# Interface mutations in an antibody Fv against a chemoreceptor zinc-binding domain-containing protein

The site on this chemoreceptor zinc-binding domain-containing protein poses a mixed chemical problem. Its helices expose aliphatic and aromatic side chains beside charged ones, so a binder must cover nonpolar surface while compensating the polar groups it removes from water.

Target sequence: MKPATEEVLRLRRLWNAHIHSPSPVGGGDPREQEVALYASWIGSVVEVALRGGYLDRNLATMVETRRNEGNERVFRAAGELGEPVRSYVARLIAIEDLLAQLPVK

Starting Fv: VH: EVQLVQSGAEVKKPGSSVKVSCKASGYTFTTQFIHWVRQAPGQGLEWIGEIAMVIGYTKYNQKFKDRATLTVDKSTSTAYMELSSLRSEDTAVYYCARLPSIITGYGLDVWGQGTLVTVSS VL: DIQMTQSPSSVSASVGDRVTITCKASQSIDDYLAWYQQKPGKSPKLLIYKAGDLKSGVPSRFSDSGSGTDFTLTISSLQPEDFATYFCQQSYDDPWTFGGGTKVEIK

Predicted complex (target, then binder):
């Protein structure tokens, strides 16, 4: 196993739990699509970050840009769809917050 | 089921460029990365690089960094590999392949059919 | 770059034989190793990932062992459809690198 900081280990645990949980979104509903796109974005960033154990400059910029845009559309979609989508999005937000705390190389 | 379908064979002159497409179908939201790998006739496999399908993040084998460009069109679920300044040693079959998640393993589990690129004078 | 050295480069074997292919990494790659099978004119096919995890649908006669630098792919009883070239591949560090291949041929 590659050396890892505590933040990376926590991220790996959260992501592992997420990918082993059933996805509550997958239909053609535009609100479900909004949540699925967010989950896909999170997944792509997480998978890159976990390979190195840090955010490189480019990836850190992508994360910062996303956080500046905010998650209003995702929150609205989750609110309208209710549970289990609301809890699903909450877990993705926790993962995003942890990504923002990773070391930048 | 995820399938990767690549563009057709190409014949190119030295010094030109080639752009190979790789269209993903099926459960594309589970495809985190597309990797590009080539195989010269009768030779082993050589990794060119990867692209994260959703965010467009790329990593390259340093050998190809100055000549290869990986891109994605999310609206069509299509990845592209462009290789410039072609020379005869670039003659190879070029494959795209999927990596679904590093947590479930580091294996390229779905491969395109391959695209033969022939570079000849 | 991490070099992946495969041996033998070829092996002649009969149906029913036990075939062993080795792969050595130039530095520790932990368990970040995959094995692929490639038949002439075809794309590689994933057999094993993360050293020891058999891809779904792959016959149980395929197995591997090892970690760190020394890895072995074993075909316990060779079948006609197993005549192919086999590659190992490390995913521990960039660039990802493949072994040179082992061609398993009919004796």
């Amino acid at each position: 196993m590659k050396p890892a900081t505590e933040e990376v280990l926590r991220l790996r645990r959260l992501w592992n739990a997420h990918i082993h949980s059933p996805s509550p979104v997958g239909g053609g509903d535009p609100r479900e699509q909004e949540v699925a796109l967010y989950a896909s974005w999170i997944g792509s960033v997480v998978e890159v970050a976990l390979r190195g154990g840090y955010l490189d400059r480019n990836l850190a910029t992508m994360v910062e840009t996303r956080r500046n845009e905010g998650n209003e559309r995702v929150f609205r979609a989750a609110g309208e769809l209710g549970e289990p989508v609301r809890s699903y999005v909450a877990r993705l937000i926790a993962i995003e917050d942890l990504l923002a705390q990773l070391p930048v190389k | 089921e995820v399938q990767l379908v690549q563009s057709g064979a190409e014949v190119k002159k030295p010094g030109s460029s080639v752009k190979v497409s790789c269209k993903a179908s099926g459960y594309t939201f589970t495809t985190q990365f597309i990797h590009w790998v080539r195989q010269a006739p009768g030779q082993g496999l050589e990794w060119i690089g990867e692209i994260a399908m959703v965010i467009g993040y790329t990593k390259y084998n340093q050998k190809f960094k100055d000549r290869a460009t990986l891109t994605v069109d999310k609206s069509t679920s299509t990845a592209y590999m462009e290789l410039s300044s072609l020379r005869s040693e670039d003659t190879a079959v070029y494959y795209c392949a999927r990596l679904p998640s590093i947590i479930t393993g580091y294996g390229l589990d779905v491969w395109g059919q391959g695209t033969l690129v022939t570079v000849s004078s | 770059d991490i070099q992946m050295t495969q041996s033998p480069s070829s092996v002649s074997a009969s149906v029913g034989d036990r075939v062993t292919i080795t792969c050595k990494a130039s530095q520790s790659i932990d368990d970040y190793l995959a094995w692929y099978q490639q038949k002439p004119g075809k794309s590689p096919k994933l057999l094993i990932y993360k050293a020891g995890d058999l891809k779904s649908g792959v016959p149980s006669r395929f197995s591997d062992s090892g970690s760190g630098t020394d890895f072995t792919l074993t075909i316990s009883s060779l079948q006609p459809e197993d005549f192919a070239t086999y590659f190992c591949q490390q995913s521990y560090d960039d660039p990802w690198t493949f072994g040179g291949g082992t061609k398993v041929e009919i004796k």

All structures and binding changes described here come from computation, and none is measured. Binder residues carry the prefix VH or VL, and unprefixed residues belong to the target. Numbering is sequential along each chain. Each mutant is built on and compared with the template, the best design so far.

## 1. VH Ser101→Val and VH Ile102→Ser

The predicted affinity of this double mutant is severely compromised. In the template, VH Ser101 and the backbone of VH Ile102 hydrogen-bond to Glu47, and the isoleucine lies against Glu47, Leu50 and Arg51. The mutant cannot be placed reliably, so the lost hydroxyl and lost nonpolar bulk are both plausible causes.

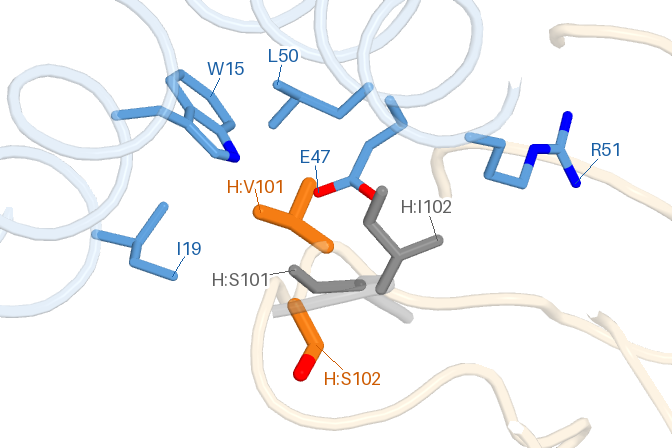
VH Ser101→Val and VH Ile102→Ser near Glu47, Leu50 and Arg51, with old side chains gray, new ones orange and target residues blue. Only one of the repeated predictions is pictured each time, with dashes for its possible hydrogen bonds; a bond that most other predictions lack is treated as absent in the text.

## 2. VH Ile55→Thr

According to the model, VH Ile55→Thr likely diminishes binding greatly. The isoleucine covers Trp41, Ser44, Val45 and Met62, whereas the mutant has no dependable bound structure. A smaller, more polar side chain probably suits this largely hydrophobic patch poorly.

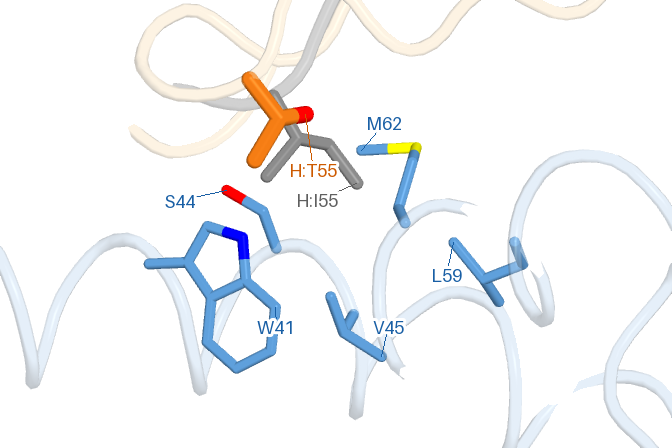
VH Ile55→Thr near Trp41, Ser44, Val45 and Met62.

## 3. VH Ile102→Leu

VH Ile102→Leu is flagged for a predicted affinity loss. Leucine keeps the backbone hydrogen bond to Glu47 and the packing against Glu47, Leu50 and Arg51. The contacts therefore do not explain the loss, although branching at the β-carbon may matter.

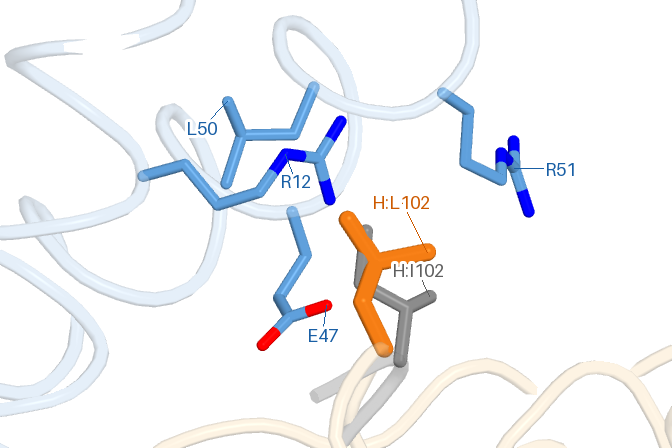
VH Ile102→Leu beside Glu47, Leu50 and Arg51.

## 4. VH Glu50→Ala and VH Ile55→Val

Computed affinity for this pair is severely compromised. Alanine removes the carboxylate that forms a salt bridge with Arg51, and valine shortens the side chain covering Trp41, Ser44, Val45 and Met62. No trustworthy complex emerges, and the two effects cannot be separated.

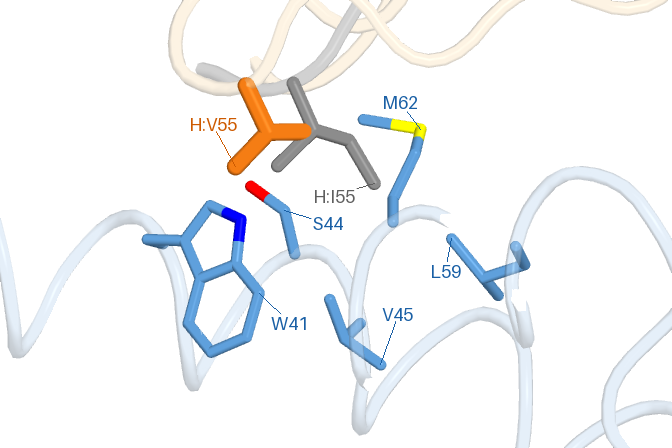
VH Ile55→Val near Trp41, Val45 and Met62.

## 5. VH Leu99→Phe

The model indicates that VH Leu99→Phe likely enhances binding. Both side chains only graze Arg51, and VH Ile102 ceases to pack against Glu47, so the contacts offer no clear reason for the gain. This mutant becomes the template.

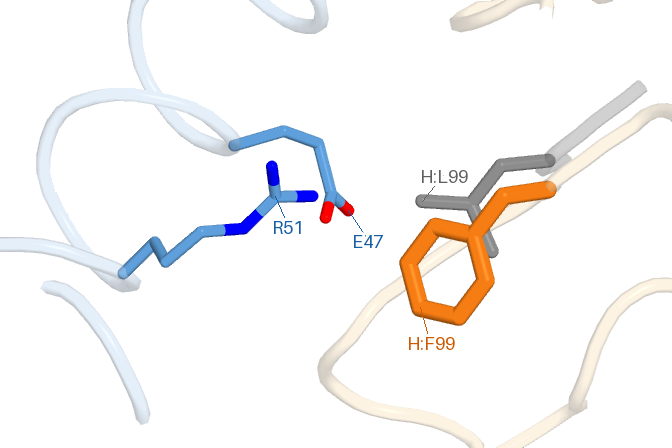
VH Leu99→Phe near Glu47 and Arg51.

## 6. VH Ile103→Val

The prediction flags VH Ile103→Val as a possible affinity loss. In the current template, isoleucine reaches Arg12, Trp15, Asn16, Ile19 and Leu50, but valine retains only Ile19. The extra carbon appears necessary to span this surface.

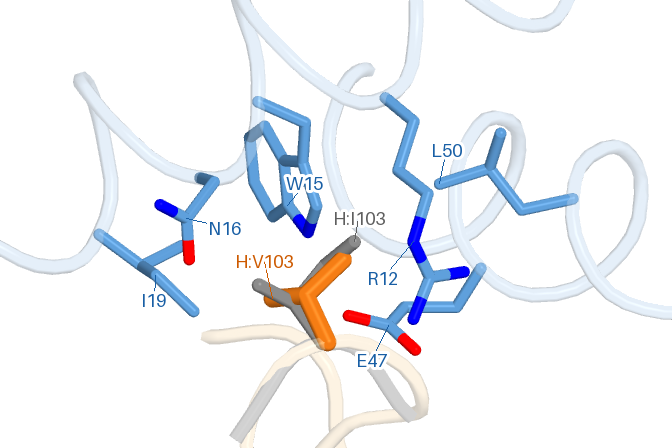
VH Ile103→Val among Arg12, Trp15, Asn16, Ile19 and Leu50.

## 7. VH Ser101→Asn

Modelled affinity with VH Ser101→Asn is compromised. The serine hydrogen bond to Glu47 gives way to glancing contact with Ile19 and Glu47. VH Ile102 regains packing against Glu47, while VH Ile103 loses Arg12. Polarity alone seems insufficient, perhaps because the longer amide cannot reproduce the hydroxyl's geometry.

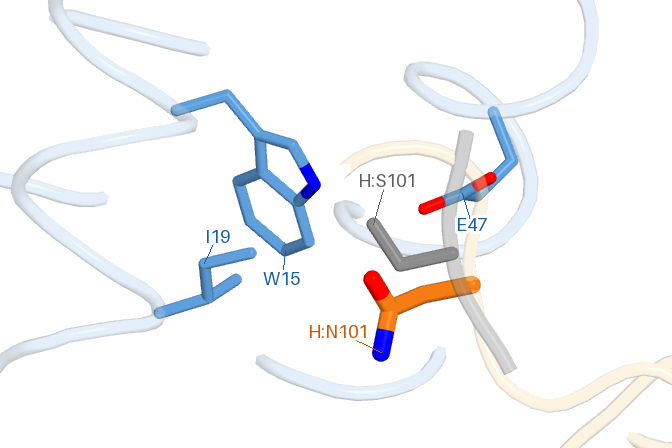
VH Ser101→Asn near Trp15, Ile19 and Glu47.

## 8. VH Ile102→Val and VL Gly52→Asp

By the model's account, these mutations together likely enhance binding. VH Val102 preserves the Leu50 and Arg51 contacts, and its backbone hydrogen-bonds to Arg12 as well as Glu47. Arg51 gains packing from VH Glu50 and a salt bridge from VL Asp94, a pairing also seen in the starting design. VH Val54 gains contact with Ser44.

VL position 52 has no persistent target contact before or after, but an indirect contribution cannot be excluded. Both mutations enter the template.

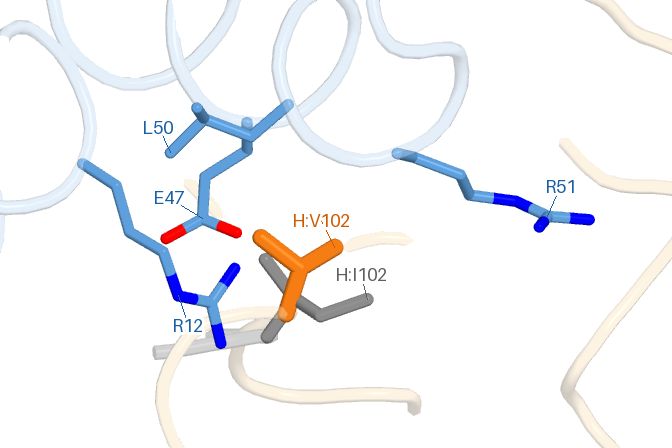
VH Ile102→Val beside Arg12, Glu47, Leu50 and Arg51.

## 9. VH Glu50→Asp

VH Glu50→Asp is flagged for a predicted affinity gain. Glutamate both packs against Arg51 and forms a salt bridge with it, while aspartate keeps only the bridge. The shorter acid may hold the charge pair with less crowding or less loss of flexibility. The mutation is carried forward.

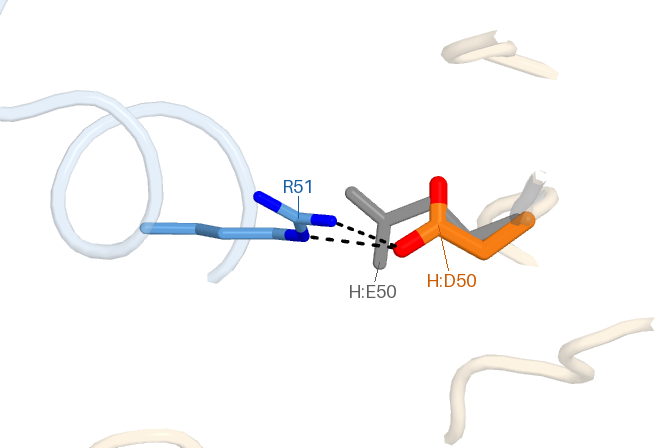
VH Glu50→Asp beside Arg51.

## 10. VH Ile55→Tyr

Expected affinity with VH Ile55→Tyr is severely compromised. Isoleucine rests on Trp41, Ser44 and Val45, and the tyrosine mutant yields no reliable binding geometry. Taken with the threonine result, this suggests that the patch selects for shape as well as hydrophobicity.

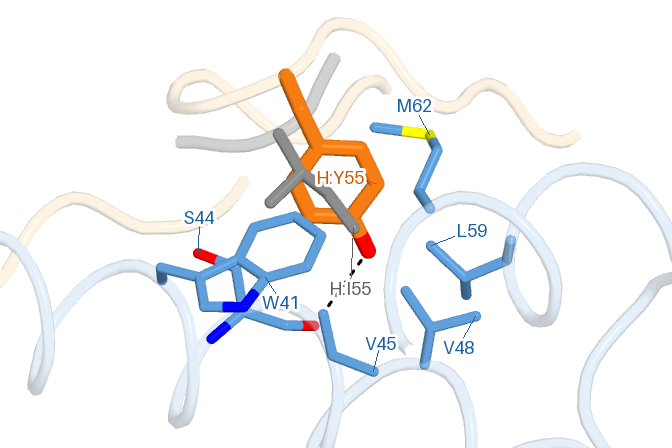
VH Ile55→Tyr near Trp41, Ser44, Val45 and Val48.

## 11. VH Phe33→Tyr

In the model, VH Phe33→Tyr likely diminishes binding. The ring still meets Glu47 and Val48 and now hydrogen-bonds to their backbone, but its Arg51 contact disappears. The new bonds may not repay the cost of desolvating and accommodating the hydroxyl.

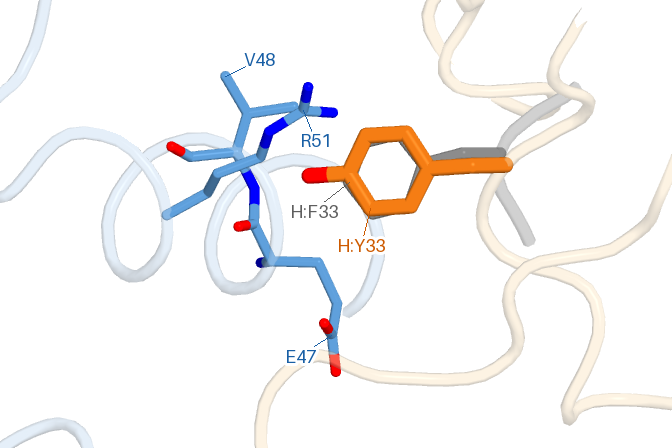
VH Phe33→Tyr beside Glu47, Val48 and Arg51.

## 12. VH Ser101→Phe

The prediction flags a large affinity loss for VH Ser101→Phe. Packing against Trp15, Ile19 and Glu47 replaces the hydrogen bond to Glu47. VH Val102 gains packing against Glu47 but loses its bond to Arg12, while VH Phe33 loses Arg51 and VH Ile103 loses Trp15. The ring probably displaces its neighbours, besides depriving the carboxylate of a partner.

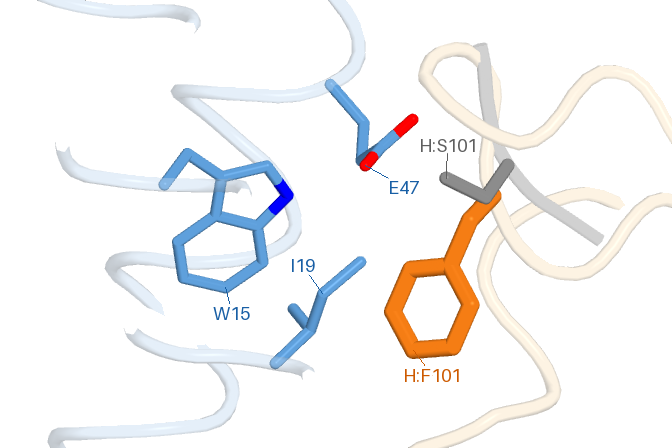
VH Ser101→Phe near Trp15, Ile19 and Glu47.

## 13. VH Phe33→Thr

Predicted affinity with VH Phe33→Thr is essentially unaltered. Phenylalanine touches Glu47, Val48 and Arg51, whereas threonine makes no lasting contact. The ring thus appears to add little net binding in the model, which suggests that the tyrosine penalty arises from its hydroxyl. The template keeps phenylalanine.

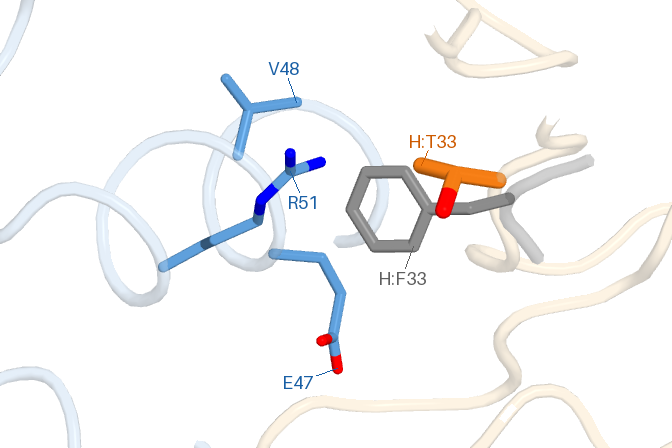
VH Phe33→Thr near Glu47, Val48 and Arg51.

## 14. VH Val102→Ser

According to the model, VH Val102→Ser likely diminishes binding greatly. Serine still contacts Leu50 and Arg51, keeps the backbone bond to Glu47, and adds hydrogen bonds to that residue's backbone and side chain. The bond to Arg12 is lost. Extra polar contacts apparently cannot replace that bond and a branched nonpolar group beside Leu50.

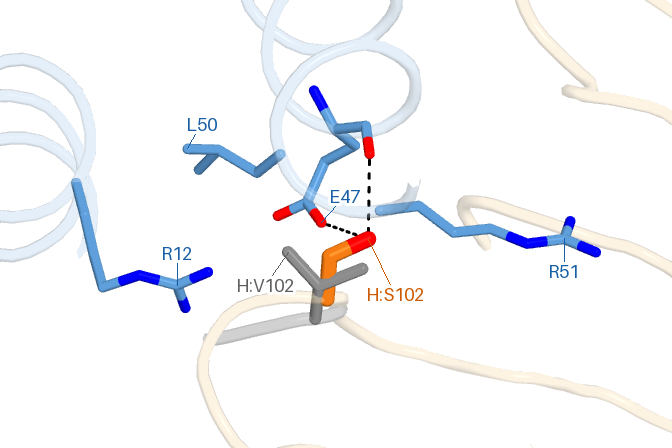
VH Val102→Ser beside Arg12, Glu47, Leu50 and Arg51.

## 15. VH His35→Tyr and VL Tyr32→Asp

This pair is flagged as roughly neutral for predicted affinity. VH Tyr35 hydrogen-bonds to Arg51, which histidine only brushes. VL position 32 exchanges packing against Lys2 for a hydrogen bond to the Met1 backbone, and VL Asp93 gains a salt bridge with Lys2.

However, VL Tyr92 loses its backbone bond to Lys2, and Arg51 loses both the VL Asp94 salt bridge and the VL Trp96 contact. Gains and losses plausibly cancel, and neither mutation is retained.

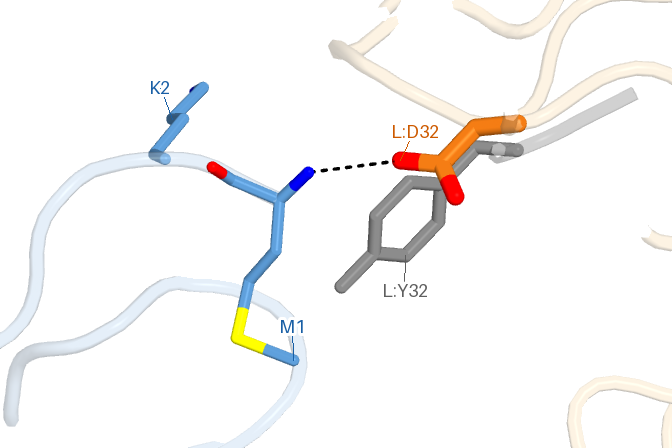
VL Tyr32→Asp beside Met1 and Lys2.

## 16. VH Tyr57→Trp

Computed affinity with VH Tyr57→Trp is essentially unaltered. Both rings lie against Val48, Asp56 and Leu59. Tryptophan adds Asn58 but gives up the hydrogen bond to Asp56, and VL Trp96 loses contact with Arg51. Broader coverage may offset these losses. The template keeps tyrosine.

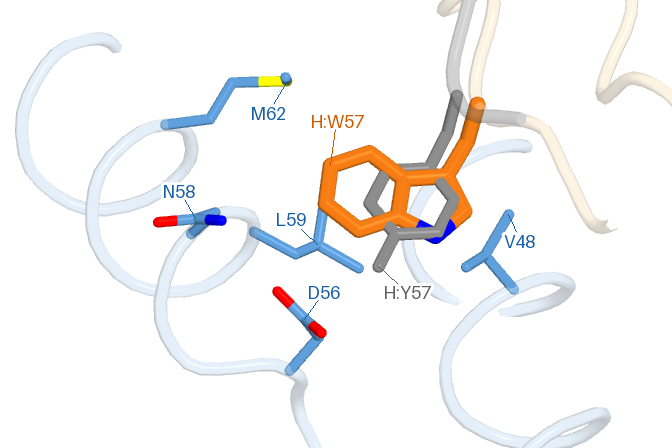
VH Tyr57→Trp near Val48, Asp56, Asn58 and Leu59.

## The final design and the preferences of the site

The best design is mutant 9, which carries VH Glu50→Asp, VH Leu99→Phe, VH Ile102→Val and VL Gly52→Asp. Its predicted binding is far better than that of the starting Fv, and its interface is modelled with confidence.

Final Fv: VH: EVQLVQSGAEVKKPGSSVKVSCKASGYTFTTQFIHWVRQAPGQGLEWIGDIAMVIGYTKYNQKFKDRATLTVDKSTSTAYMELSSLRSEDTAVYYCARFPSVITGYGLDVWGQGTLVTVSS VL: DIQMTQSPSSVSASVGDRVTITCKASQSIDDYLAWYQQKPGKSPKLLIYKADDLKSGVPSRFSDSGSGTDFTLTISSLQPEDFATYFCQQSYDDPWTFGGGTKVEIK

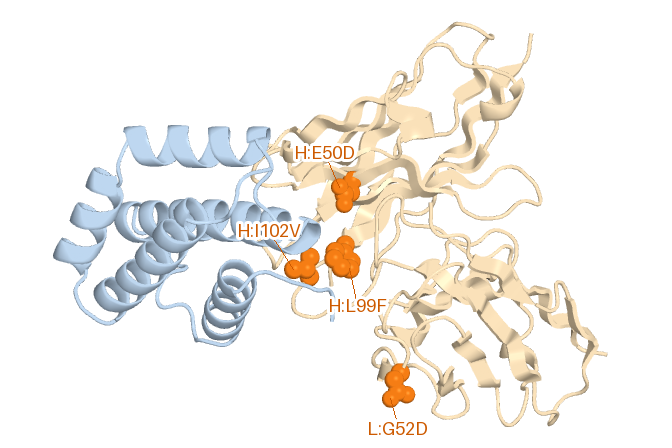
The final complex, with the target pale blue, the binder pale orange and side chains that differ from the start as orange spheres.

The predictions favor closely fitted side chains around Glu47 and Arg51. In CDR-H3, this means serine at VH 101 to hydrogen-bond with Glu47, a β-branched nonpolar residue at VH 102 against Leu50 and Arg51, and isoleucine at VH 103 to reach from Arg12 to Ile19. Phenylalanine is preferred to leucine at VH 99, for reasons the contacts leave open. In CDR-H2, they favor a short acid at VH 50 opposite Arg51 and isoleucine at VH 55 on Trp41 and Val45.

VL Asp94 and VL Trp96 also engage Arg51, while VL Asp30, VL Tyr32 and VL Tyr92 meet Met1 or Lys2. VH 57 accepts tyrosine or tryptophan, and VH 33 accepts phenylalanine or threonine. The predictions disfavor enlarging VH 101, shortening VH 103, leucine or serine at VH 102, threonine or tyrosine at VH 55, and tyrosine at VH 33, even where such a mutation adds hydrogen bonds.